The target was the fimbrial protein from Serratia marcescens.

Target sequence: MNKTKLALMFGGLVALGASALPAHAELSVGTTTQADIHFSGVLPKVTLNITPASNLQAGEIASGTTLADLEISTIDGSQQILALLPDDTTFKEKIFDEKSMAAKIHSETDPNHVIGVRVGSKEENVVVQGVEGHSYLMTNTALAKTSGWNISTDGLNNDVAPGSYPVLLTAYSYKN

Starting minibinder: SRRVPLELFTFAEDEGGAVRSRLLIIAGPEDGTAEAVLRVLDRIDVDALSPEDRRKYERLRRRFERAARRQ

All structures and binding outcomes here are computer predictions, and none was measured.

Round 1 tested A36S, and the modelled interface was essentially unchanged. In the binder's first helix, A36 had rested against target E108 and T109. Serine hydrogen-bonded with target S164 instead, while binder R39 lost its bond to the E108 backbone. The gain and losses may have cancelled, and the starting design remained the reference.

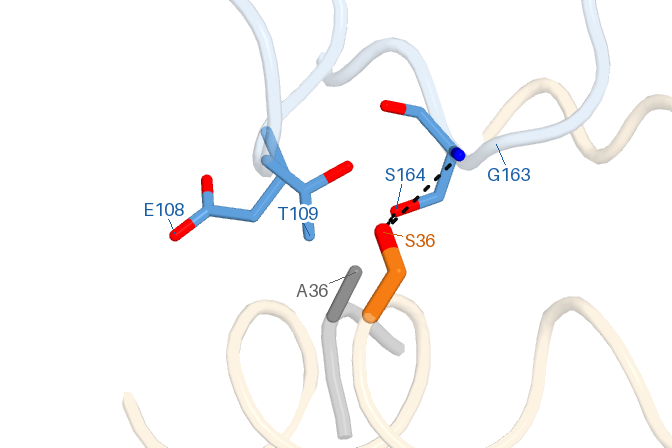
A36S near target E108, T109 and S164, with the old side chain gray, the new one orange and target residues blue. The close-ups each come from a single predicted structure, whose polar contacts are dashed; only those that persist from model to model count as bonds in the text.

Round 2 tried A36G, which was predicted to stabilize the complex greatly. Glycine gave up the same E108 and T109 contacts, but the backbones of binder G36 and V37 both hydrogen-bonded to target S164. Binder L24 also gained contact with S164, and binder E35 with target T109. Since serine had reached S164 without benefit, removing the side chain probably mattered, perhaps by letting the helix settle closer. This became the reference.

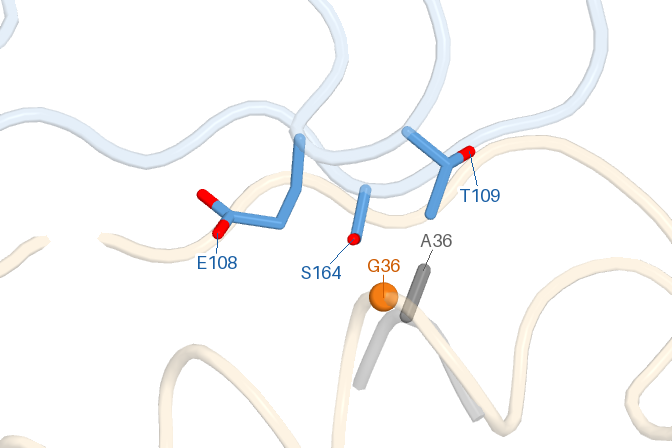
A36G with target E108, T109 and S164.

In round 3, V4Y/G32E improved the modelled interface substantially. In the binder's N-terminal loop, V4 had offered a backbone hydrogen bond to target A58. Tyrosine kept it, lay against target A58, G59 and P162, and bonded to the backbone of target V160. In the helix, E32 reached P162, where glycine had made no lasting contact. Tyrosine's broad ring and polar tip plausibly suited these loops, but neither mutation was tested alone, so the credit could not be divided. Both joined the reference.

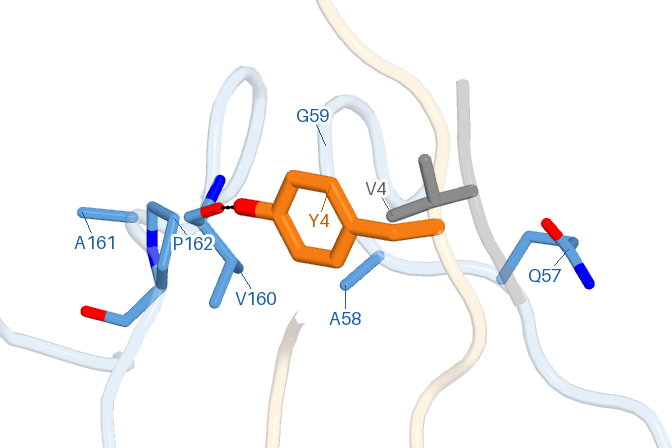
V4Y among target A58, G59, V160 and P162.

Round 4 brought R2F and a sharp deterioration of the modelled interface. Binder R2, in the same loop, had only grazed target A58, G59, E60 and P162. Phenylalanine found no stable partner, and binder Y4 lost contact with P162. Arginine's charge may have been useful near the acidic E60. The mutation was dropped.

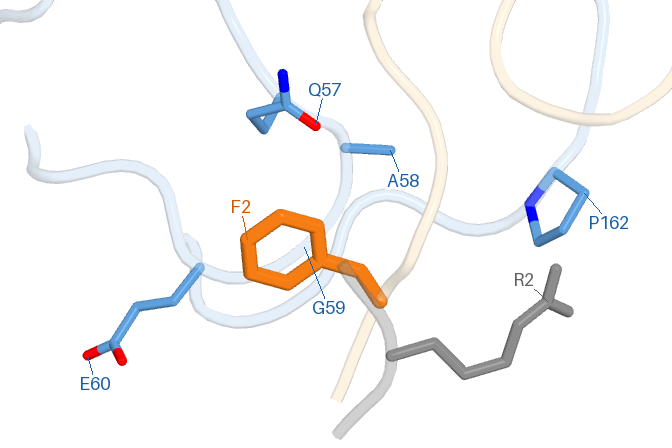
R2F near target A58, G59, E60 and P162.

A27I, in round 5, was predicted to destabilize the complex. On the binder's second strand, A27 made a backbone hydrogen bond with target G163. Isoleucine preserved it and added contacts with target A58, V160, P162 and Y165. Those gains did not explain the result, though a branched side chain may have crowded the site. Alanine stayed.

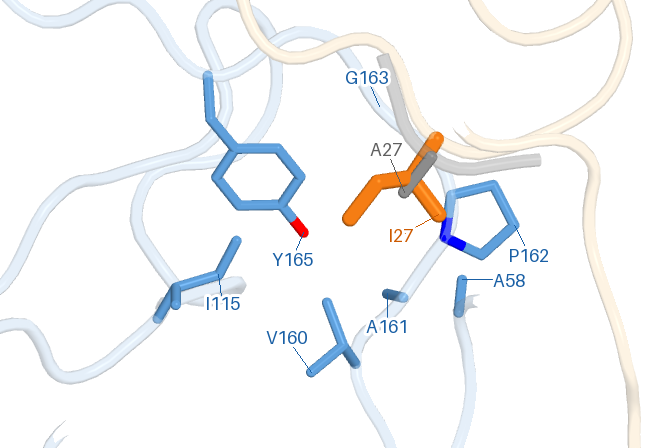
A27I surrounded by target A58, V160, P162, G163 and Y165.

With L23R in round 6, the modelled interface deteriorated badly. Binder L23, also on the second strand, had both touched target V167 and paired with its backbone. Arginine kept the touch but lost the pairing, and the binder shifted, pulling its T10 away from target I50 and P52 and its S21 from target L48. A charge was probably costly in such nonpolar surroundings, and leucine was retained.

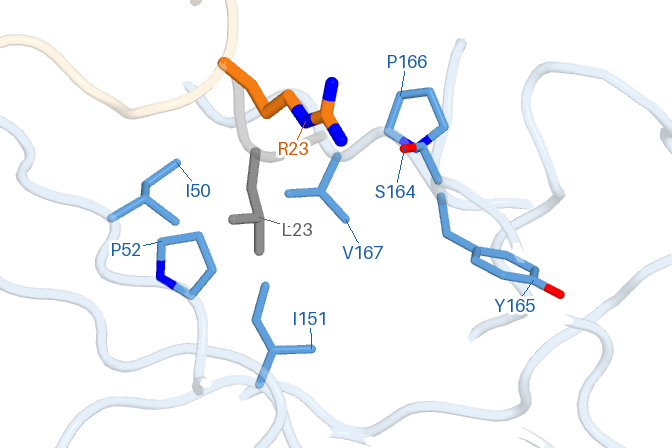
L23R with target I50, P52 and V167.

Round 7 introduced I25H, which was predicted to be strongly destabilizing. Binder I25 lay on the same face of the strand as L23, contacting target Y165 through both its side chain and a backbone hydrogen bond. With histidine, no reliable binding arrangement emerged, so its contacts could not be read. A polar ring likely fitted poorly where an aliphatic group had been. The reference stood.

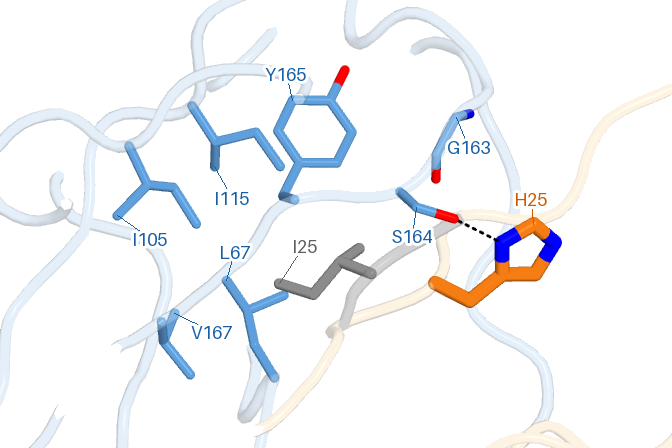
I25H near target G163, Y165 and V167.

The mutation in round 8 was T33H, and the modelled interface became much poorer. In the helix, binder T33 had sat against target G163 and bonded through its backbone to target S164. Histidine touched target P162 and G163 but lost that bond, and binder E35 left target T109. Despite gains elsewhere, the larger ring may have disturbed the helix's close approach. It was discarded.

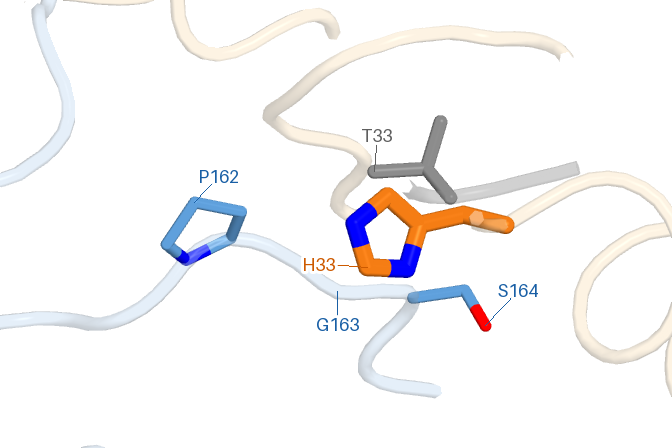
T33H against target P162, G163 and S164.

Round 9 tested L6V, with no appreciable change in predicted stability. Binder L6, in the N-terminal loop, paired with the backbone of target L56 and touched L56 and A58. Valine did the same and also met target Q57. Either aliphatic residue seemed adequate, and the reference kept leucine.

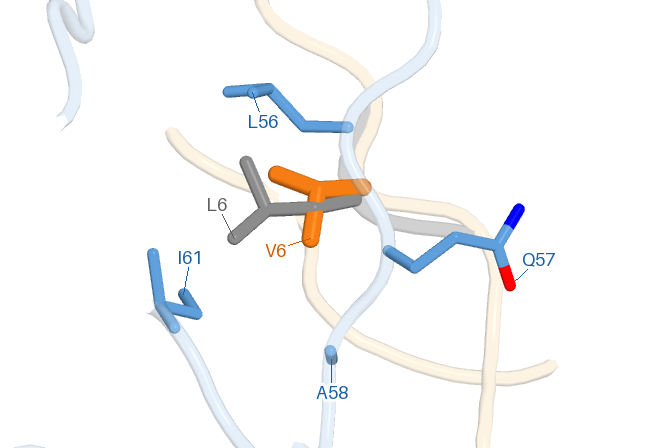
L6V beside target L56, Q57 and A58.

G28E followed in round 10 and was predicted to destabilize the complex severely. At this binder loop position, just after the second strand, glycine and glutamate both only brushed target P162. No contact was lost, so the contacts offered no explanation. The turn may have needed glycine's backbone freedom. G28 was kept.

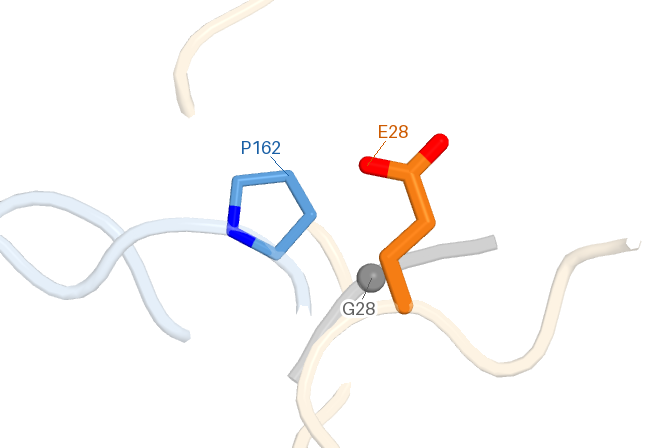
G28E next to target P162.

In round 11, A18F left the modelled interface about level. Binder A18, in the loop before the second strand, had scarcely met target T170, whereas phenylalanine lay against T170 and Y172. Extra surface at this end of the strand apparently counted for little, and the mutation was not adopted.

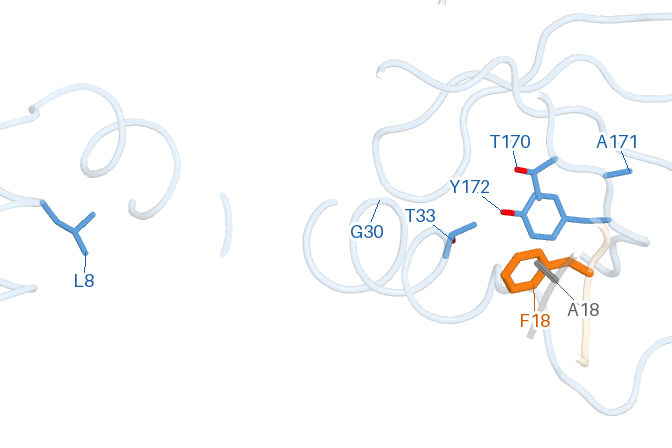
A18F with target T170 and Y172.

Round 12 tried L8W, and the modelled interface deteriorated markedly. On the binder's first strand, L8 touched target P52 and L67. Tryptophan reached both too, but binder T10 lost target P52, S21 lost target I50, and I25 lost its side-chain contact with target Y165. The bulky indole probably propped its neighbours away from the target. Leucine remained.

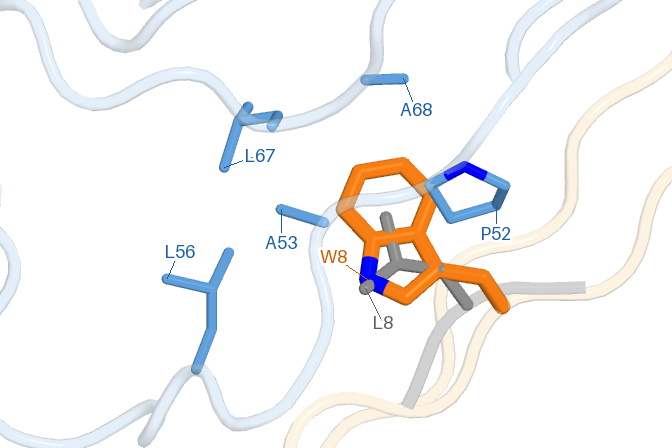
L8W against target P52 and L67.

S1E, in round 13, lowered the predicted stability of the complex. The binder's first residue had been in faint contact with target E60 and D159, and glutamate made no persistent contact. Binder L8 and I25 also lost some packing. Repulsion from the two acidic target residues was a plausible cause, and serine stayed.

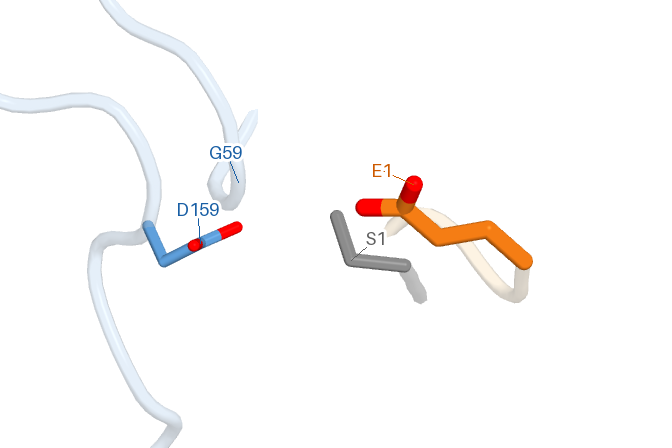
S1E near target G59 and D159, with the old binder overlaid on the new pose.

Round 14 tested L23I, which was predicted to be roughly neutral. Unlike arginine, isoleucine preserved the backbone pairing with target V167 as well as the side-chain contact. It also reached target I50, while binder S21 lost I50 and binder T10 lost target P52. The position seemed to care more about nonpolar character than exact shape. The reference did not change.

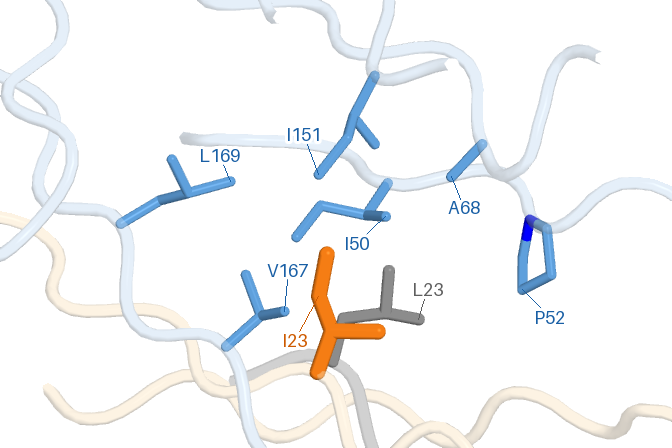
L23I among target I50, P52 and V167.

In round 15, E35F/V37Y made the modelled interface far worse. Binder E35 had lain against target T109, which phenylalanine hardly reached. Tyrosine touched target S164, but the backbone hydrogen bond V37 had made there disappeared. Aromatic bulk may have upset the seating of the helix, although the effects of the two mutations could not be separated. Neither was kept.

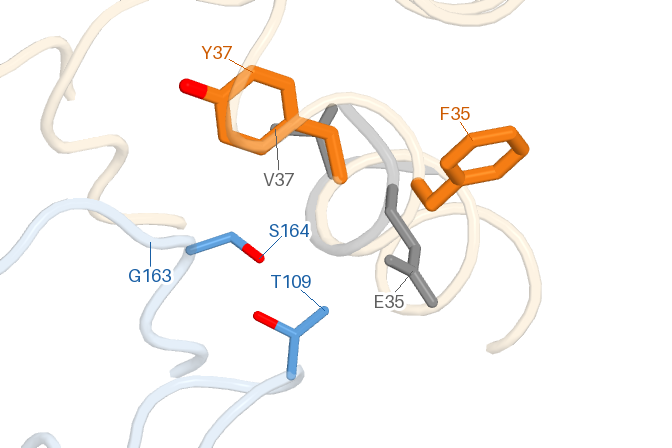
E35F/V37Y with target T109, G163 and S164.

Round 16 introduced R22W, which was predicted to stabilize the complex. Binder R22, on the opposite face of the second strand from L23, had touched target L168. Tryptophan covered both L168 and P166, and binder R43 gained a hydrogen bond to target T89. The flat indole probably suited this nonpolar patch better than arginine, outweighing lost packing at binder L8 and I25. It was carried forward.

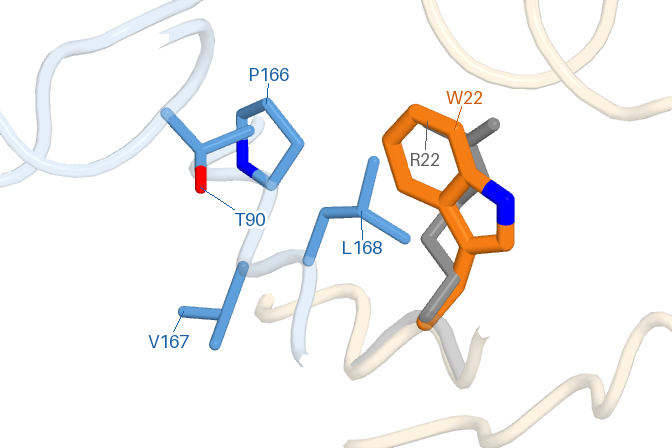
R22W over target P166 and L168.

The best design overall was V4Y/R22W/G32E/A36G, with a confidently modelled interface and far better predicted binding than the starting minibinder.

Final sequence: SRRYPLELFTFAEDEGGAVRSWLLIIAGPEDETAEGVLRVLDRIDVDALSPEDRRKYERLRRRFERAARRQ

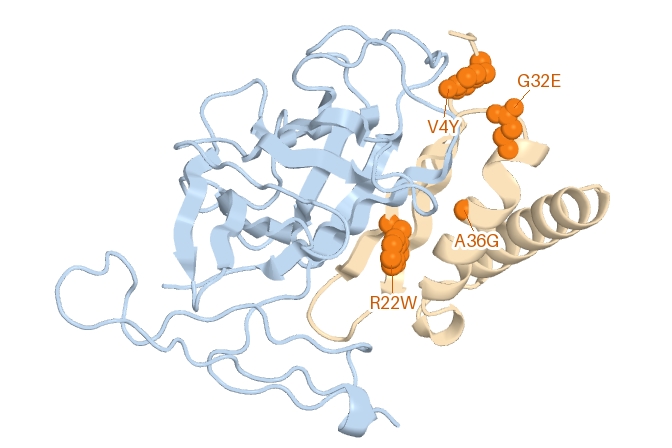
The final complex, with the target pale blue, the binder pale orange and the mutated side chains as orange spheres.

For this target, the predictions favored a binder strand whose residues 19, 21, 23, 25 and 27 paired through the backbone with target A171, L169, V167, Y165 and G163. They preferred leucine or isoleucine at binder 23, isoleucine at 25, alanine at 27 and tryptophan at 22, over target P166 and L168. Leucine at binder 8 suited target P52, and leucine or valine at 6 suited target L56 and A58.

Around target P162 to S164, the predictions favored glycine at binder 36, threonine at 33, and Y4 together with E32. The salt bridge from binder R43 to target E108 was present at both start and finish, though its value was never tested.

The changes predicted to hurt were charged or polar replacements at binder 23 and 25, extra bulk at 8, 27 and 33, and paired aromatics at 35 and 37. The models also disfavored glutamate at 1 or 28 and phenylalanine in place of R2, even though those positions hardly touched the target.